# Mutating a nanobody against a bacterial winged helix-turn-helix regulator

The surface covered by the nanobody was a mostly helical face of a bacterial winged helix-turn-helix transcriptional regulator, where aromatic and aliphatic side chains lay among charged ones.

Target sequence: MLELTRPDGKTVTFNCPVEASLSVVAGKWKLVILWYLRSSILRFSELRRAMPDVTQQMLTAQLRELEADGVVKRRVYPQVPPKVEYSITEFGRTLDPLVDEMYRWGGVYIAHMRGHAEKRSRRQKR

Starting nanobody: QVQLVESGGGLVQAEGSLRLSCLVSGDIFDFNVLGWYRQAPGKQREFVARIFPNGFTLYADSVRGRFTISKDNSKKTLYLQMGSLQPEDTAVYYCRLDSYSDYWGQGTQVTVSS

Predicted structure:
């Protein structure tokens, strides 16, 4: 068992490196957020419009966790109204190969499901 | 394997209009964030417009209100409708697969004469 202190000062424990990876990226939204931020610096409202199914509370929590893990940085410009932007940190960029593989495999899955639906349609028309 | 091919550039007079196209080969066009960028001589490449899979769009301040990004999923084609063109819009325009690796087109030249 490995005990670590995260950048936010909280202590976590892991049994293996896969568990550590999941502690950062698990759930539906975190990898999707990283996917959008890899090419863009985005405001909170822009992330919400890109992901309309996520609630404001959920998106806030996801971004805070990614920031606490040192993967995303939040920048506040002191103007009226305040401008808040999110971007991937240098360390967060080390996740790019994982995001790429999630995207690639997601495409494999979509093609598989489309092939399955086509086979059902052909059988029904016979 | 993804390829991006821009077309539609050319010479146009100020206040004119031009429509750029980008044909994207590949199986997952519908799911990508797609973008247009431009590079004027001696300047760094800059963001112009972006379209998200759900149709949400973003624009650089310098083109908002004059340019419209759109896509046709059935044709696997990204568009940039450019209106009220000014000499400052002169650049090589590139399409890009923003959400997946660093895939760029070869670019198409847009020249706006005064």
């Amino acid at each position: 068992m490995l005990e670590l202190t995260r950048p936010d000062g909280k202590t976590v424990t892991f049994n293996c490196p896969v568990e550590a990876s999941l502690s950062v990226v698990a759930g539906k939204w975190k990898l999707v957020i990283l996917w959008y931020l890899r090419s863009s610096i985005l405001r909170f409202s822009e992330l919400r419009r890109a992901m309309p199914d996520v609630t404001q509370q959920m998106l806030t929590a996801q971004l805070r966790e990614l920031e606490a893990d040192g993967v995303v940085k939040r920048r506040v410009y002191p103007q009226v109204p305040p401008k808040v932007e999110y971007s991937i940190t240098e360390f967060g960029r080390t996740l790019d190969p994982l995001v790429d593989e999630m995207y690639r495999w997601g495409g494999v899955y979509i093609a598989h499901m489309r092939g399955h639906a086509e086979k059902r349609s052909r059988r029904q028309k016979r | 394997q993804v390829q991006l091919v821009e077309s539609g550039g050319g010479l146009v007079q100020a206040e004119g209009s031009l429509r750029l196209s980008c044909l994207v080969s590949g199986d997952i066009f519908d799911f990508n964030v797609l973008g247009w960028y431009r590079q004027a001589p001696g300047k760094q490449r800059e963001f112009v417009a972006r379209i998200f899979p759900n149709g949400f769009t973003l624009y650089a301040d310098s083109v908002r209100g004059r340019f419209t990004i759109s896509k046709d999923n059935s044709k696997k084609t990204l568009y940039l409708q450019m209106g009220s063109l000014q000499p400052e819009d002169t650049a090589v325009y590139y399409c890009r697969l923003d959400s997946y690796s660093d895939y760029w087109g070869q670019g198409t030249q847009v020249t706006v004469s005064s």

Residues are numbered sequentially along each chain, not by an antibody scheme. All structures, and all judgments of whether binding rose, fell or held, were computed rather than measured.

At the start, the binder's CDR1 lay against target Y36, Y103 and I110. CDR2 covered target Y36, S40, L42, E46, R49 and A50, and CDR3 met target W35, S39 and Y103. Each variant was built on and compared with the template, the best design up to that point.

## 1. F52G/F56I/Y100E

Binder F52 packed on target Y36, L42 and A50, F56 on target E46, R49 and A50, and Y100 on target Y103. Carrying these mutations, the binder was predicted to bind far worse than the template, and no reliable pose emerged. Losing three aromatic rings probably removed much of the contact surface, though their separate effects were unresolved.

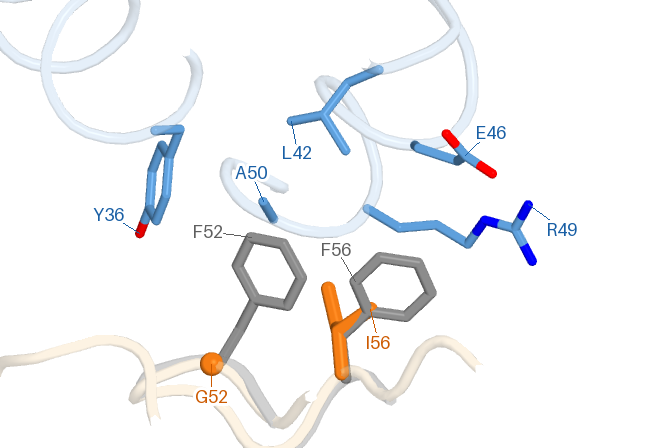
F56I and F52G laid onto the earlier pose near target Y36, L42, E46, R49 and A50, with old side chains gray, new ones orange and target residues blue. Only one of the repeated predictions is pictured each time, with dashes for its possible hydrogen bonds; the discussion ignores those that don't recur across predictions.

## 2. F52M/S99T/Y100G

Binder F52 and Y100 changed again, along with S99, which lay on target W35 and hydrogen-bonded to it through the backbone. Swapping in this set left a much weaker predicted binder, with no dependable placement. Flexible methionine and bare glycine may have been poor substitutes for flat rings.

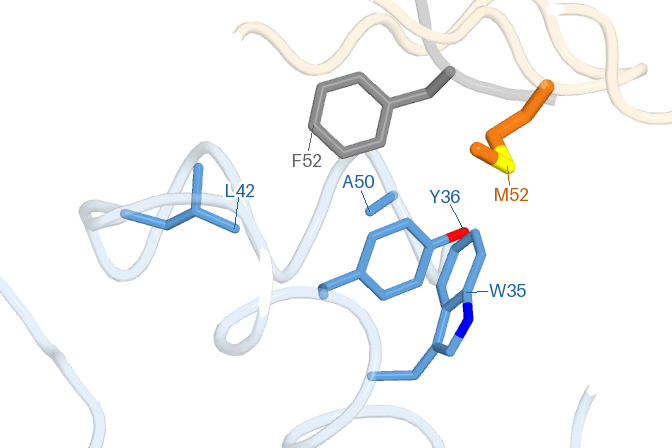
F52M with target W35, Y36, L42 and A50.

## 3. F56L

Binder F56 rested on target E46, R49 and A50. According to the structural model, F56L sharply decreased binding, and the complex became uncertain. Hydrophobicity alone was evidently insufficient. A ring can lie across the aliphatic stems of glutamate and arginine, which branched leucine probably covered less well.

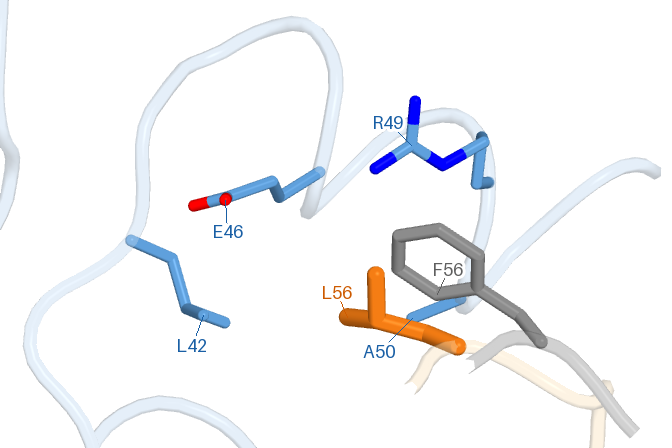
F56L with target L42, E46, R49 and A50.

## 4. D98T/S99L/S101G

In CDR3, D98 and S99 made backbone hydrogen bonds to target S39 and W35 respectively, while S101 grazed target R38 and D100. After these mutations, predicted binding was far looser, with no trustworthy pose. Added bulk, lost charge or glycine's flexibility could each have disturbed the loop.

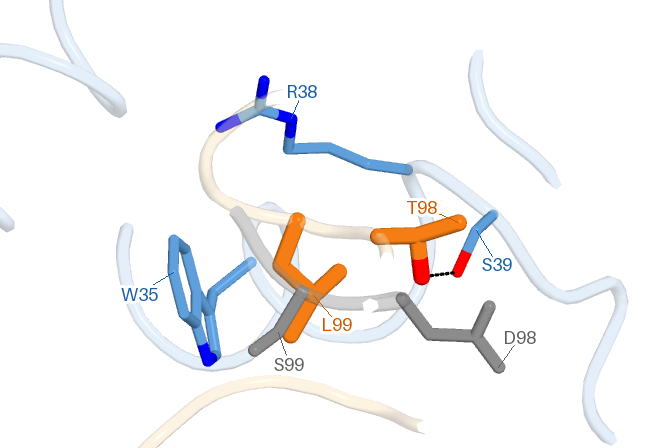
S99L and D98T with target W35, R38 and S39.

## 5. N54S

Binder N54, in CDR2, hydrogen-bonded to the backbone of target R49. The predicted outcome of N54S was a gain in binding. Serine kept that bond and also packed on target A50 and P52. Binder P53 settled on target Y36, while D98 lost its backbone bond to target S39. The shorter side chain probably let CDR2 sit closer. This variant became the template.

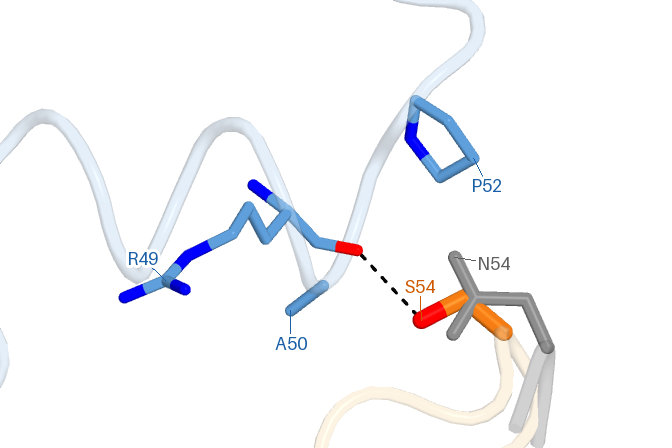
N54S with target R49, A50 and P52.

## 6. F56I

Binder F56, on target E46, R49 and A50, was now changed to isoleucine alone. F56I was a large computed loss for binding, and the binder could not be placed with confidence. Like leucine, isoleucine presumably lacked the ring's reach and flat face.

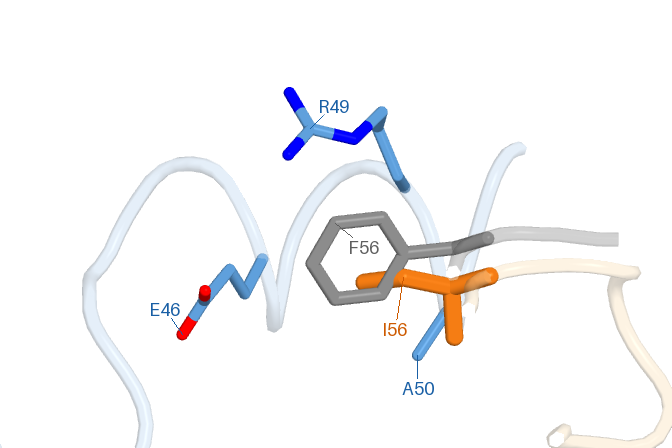
F56I with target E46, R49 and A50.

## 7. L58T/Y100K

Binder L58 packed on target E46, and Y100 on target D100 and Y103. Carrying L58T/Y100K, the binder was expected to bind worse than the template. Threonine made no lasting contact, and lysine only brushed target W35 and Y103, forming no salt bridge with target D100. Reduced packing at either position could explain the loss.

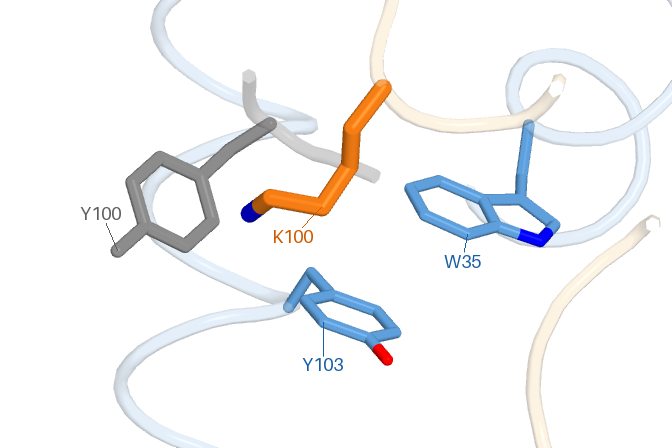
Y100K with target W35 and Y103, the old binder laid onto the new pose.

## 8. I28N/P53L

Binder I28 lay on target Y103, and P53 on target Y36. Swapping in I28N/P53L gave a weaker predicted binder. Asparagine hardly reached target Y103, leucine packed on target W35 instead of Y36, and binder S54 left target A50. New contacts, from binder D30 to target R114 and binder F31 to target Y103, did not compensate. Removing proline may have loosened CDR2, or the polar asparagine may have cost useful packing.

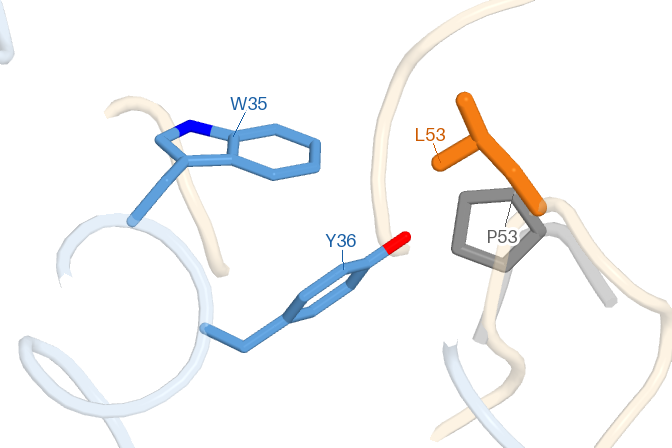
P53L with target W35 and Y36.

## 9. F31A

Binder F31, in CDR1, packed on target I110. According to the structural model, F31A left binding essentially unaffected. Alanine just grazed target W35, and binder S99 regained its backbone bond to that residue. The ring's contact was apparently dispensable or offset by this bond. The template kept F31.

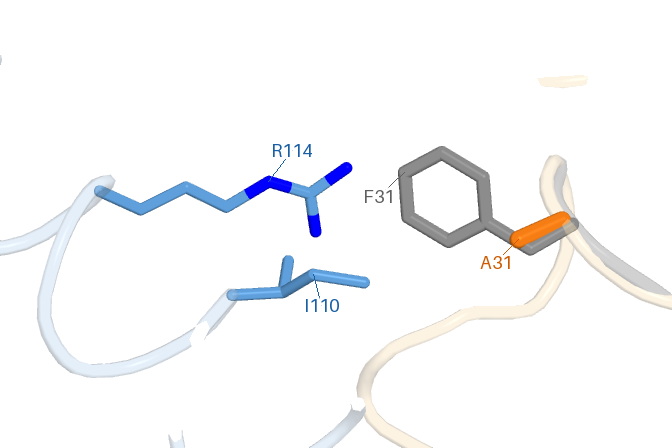
F31A with target I110 and R114.

## 10. F56M

Methionine replaced binder F56 over target E46, R49 and A50. After F56M, the binder was predicted to bind more loosely. Methionine still packed on the same residues, and the loss was milder than with leucine or isoleucine. Its long, unbranched chain could probably follow the surface without matching a rigid ring.

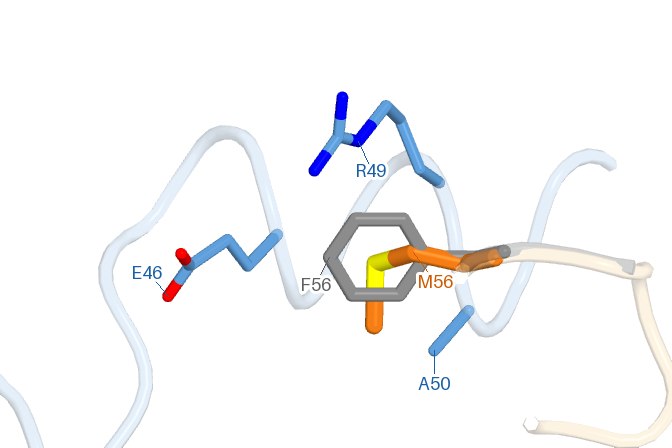
F56M with target E46, R49 and A50.

## 11. D27G/F52Q

Binder D27 had only glancing contact with target R114, whereas F52 sat against target Y36, L42 and A50. The modelled outcome was a large loss of binding, with no credible pose. A polar amide on that hydrophobic patch seemed the likelier cause, although glycine could also have unsettled CDR1.

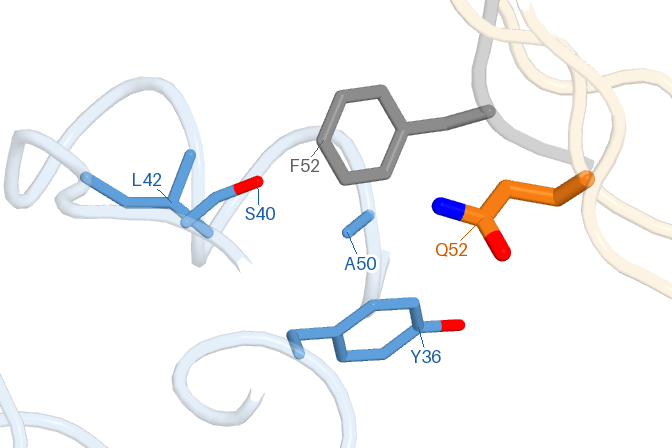
F52Q with target Y36, S40, L42 and A50.

## 12. F31I/S54N

Binder F31 touched target I110, while S54 bonded to the backbone of target R49 and packed on A50 and P52. F31I/S54N was a large predicted loss for binding. Isoleucine still met target I110, but asparagine lost serine's packing and bonded to the backbone of target A50 instead. Binder P53 and I28 left target Y36 and Y103, and binder R96 approached the like-charged target R38, despite a new salt bridge from binder D30 to target R114. Undoing N54S probably contributed, but F31I was not tested alone.

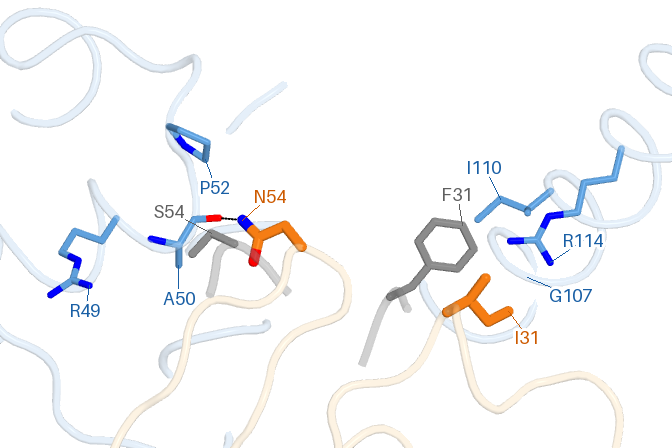
S54N and F31I with target R49, A50, P52, G107, I110 and R114.

## 13. F52Y/F56N

Binder F52 and F56 flanked target A50, reaching target Y36 and L42 on one side and E46 and R49 on the other. Carrying F52Y/F56N, the binder was computed to bind far worse, and its position was uncertain. Tyrosine preserved a ring, so suspicion fell mainly on the small, polar asparagine, in line with the earlier losses at 56.

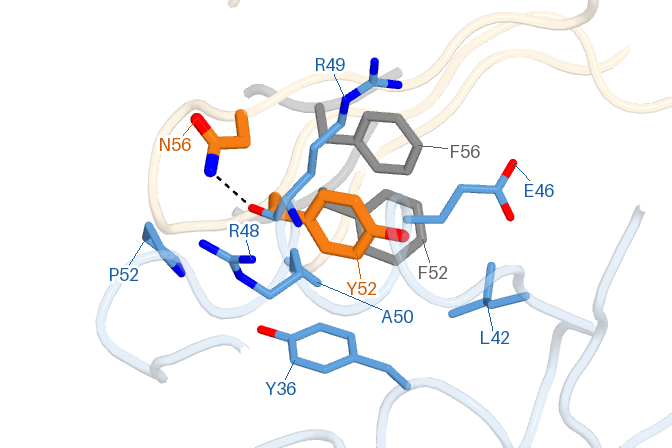
F52Y and F56N with target Y36, L42, E46, R48, R49, A50 and P52.

## 14. D30E/N32A

Binder D30 had no persistent contact, and N32 hydrogen-bonded to target Y103. Swapping in D30E/N32A produced a stronger predicted binder. Glutamate formed a salt bridge with target R114, while alanine gave up the hydrogen bond and only skimmed target Y103. The longer acid may have reached the arginine more easily, though alanine could also have helped. Both mutations entered the template.

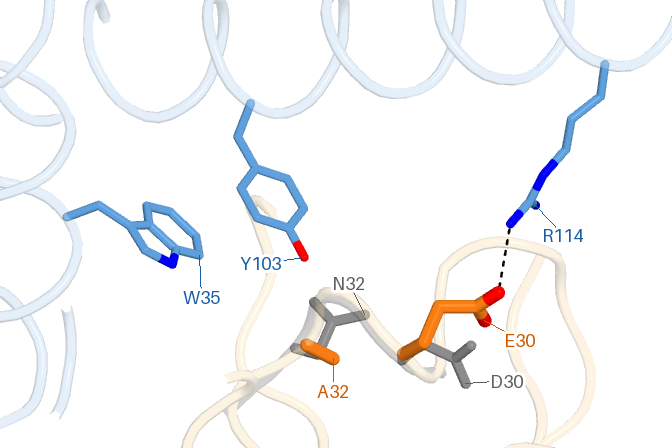
N32A and D30E with target W35, Y103 and R114.

## 15. D102V

Binder D102, in CDR3, made no regular contact with the target. According to the structural model, D102V left binding about the same. Valine lightly touched target R38. Binder F31 and V33 gained contacts while D27 and I28 lost theirs, shifts that may have cancelled out. The template was unchanged.

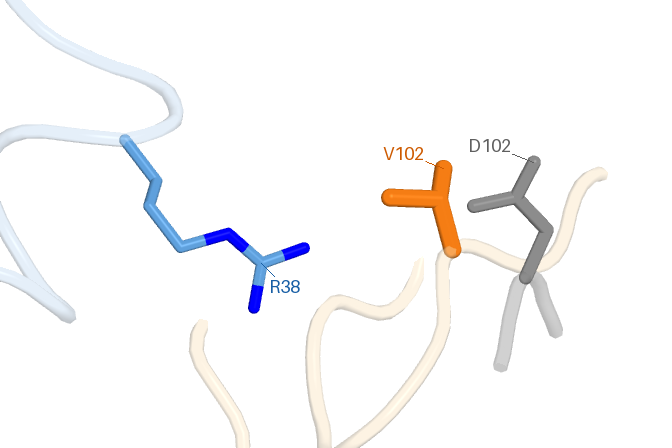
D102V with target R38.

## 16. F52Y/S99N/Y100H

In this template, binder F52 packed on target Y36 and A50, S99 grazed target W35, R38 and Y103, and Y100 lay on target D100, Y103 and R104. After these mutations, the binder was expected to bind much as before. Tyrosine kept phenylalanine's contacts, supporting the idea that a ring sufficed at 52. Asparagine hydrogen-bonded to target W35, R38 and S39, while histidine packed on target W35 and Y103. Lost contacts with target D100 and R104, and between binder D98 and target S39, may have offset the new bonds. The variant was not adopted.

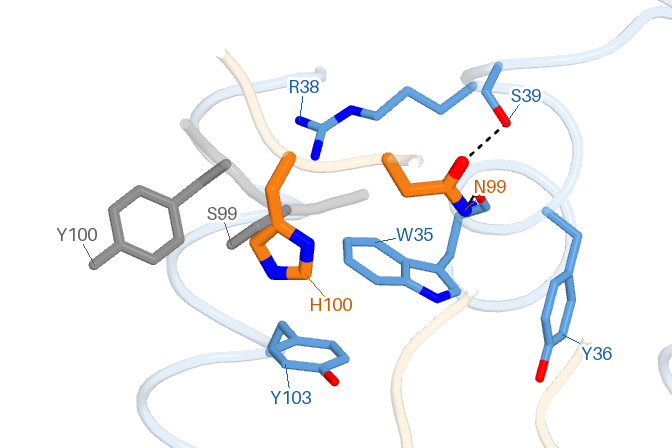
S99N and Y100H with target W35, Y36, R38, S39 and Y103, the old binder laid onto the new pose.

## 17. I28L/V33I/T57A

Binder I28 packed on target Y103 and V33 on target Y36, while T57 had no steady partner. The computed outcome was a gain in binding. Leucine moved onto target G107, isoleucine spanned target W35 and Y36, and alanine stayed clear of the target. Binder D98 lost its hydrogen bond to target S39. Fuller hydrophobic packing was a plausible reason for the gain, though no mutation was isolated. All three were carried forward.

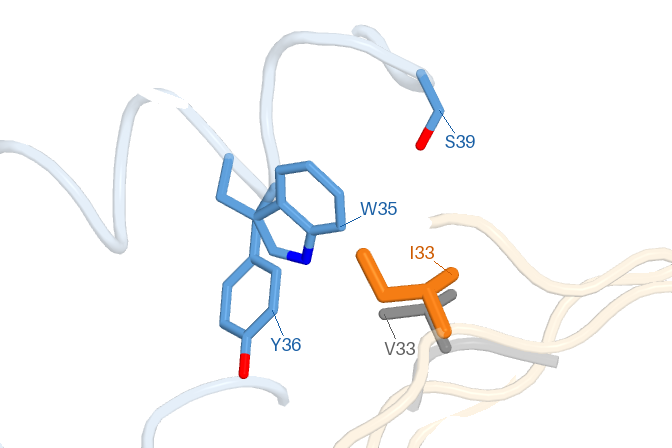
V33I with target W35, Y36 and S39.

## 18. F56R

Arginine replaced binder F56 against target E46, R49 and A50. F56R was a large predicted loss for binding, with no convincing pose. Pairing with target E46 was conceivable, but losing the ring and placing a positive charge beside target R49 probably outweighed it. The template kept F56.

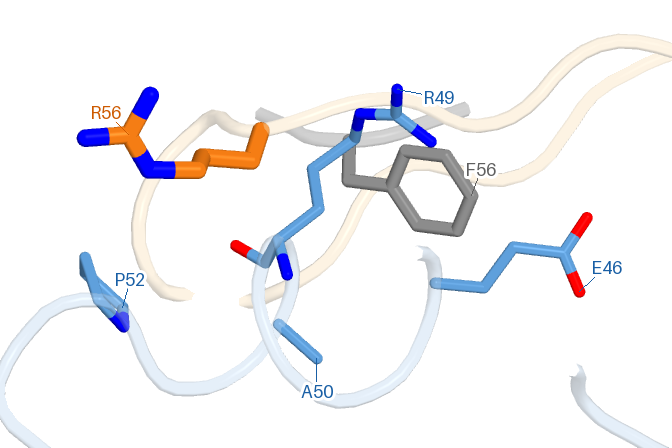
F56R with target E46, R49, A50 and P52.

## What this target wants from a binder

The best design was variant 17, carrying I28L/D30E/N32A/V33I/N54S/T57A. It was predicted to bind far better than the starting nanobody, with a confidently modelled interface.

Final sequence: QVQLVESGGGLVQAEGSLRLSCLVSGDLFEFAILGWYRQAPGKQREFVARIFPSGFALYADSVRGRFTISKDNSKKTLYLQMGSLQPEDTAVYYCRLDSYSDYWGQGTQVTVSS

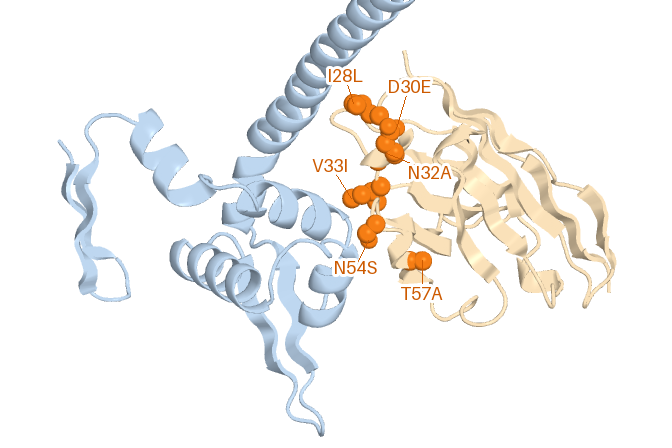
The final complex, with the target pale blue, the binder pale orange and side chains that differ from the start as orange spheres.

The predictions favored an interface anchored by two CDR2 rings. Binder position 56 needed phenylalanine over target E46, R49 and A50, since every replacement tried fared worse. Position 52 suited an aromatic against target Y36, L42 and A50, with tyrosine tolerated in one combination. Between them, P53 rested on target Y36, and a small serine at 54 bonded to the target backbone at R49 and A50. Binder R50, never varied, hydrogen-bonded to target S39 and S40.

In CDR1, on evidence from combined mutations, the predictions favored aliphatic residues at 28 and 33, against target G107 and W35/Y36, and glutamate at 30 facing target R114, alongside alanine at 32. The ring at 31 was optional. In CDR3, Y100 covered target D100, Y103 and R104, and only the variant with another ring there, histidine, held level.

The changes to avoid, by these predictions, were non-aromatic residues at 52, 56 or 100 and a return to asparagine at 54. Extra hydrogen bonds or a salt bridge did not by themselves ensure better predicted binding, particularly when packing was lost elsewhere.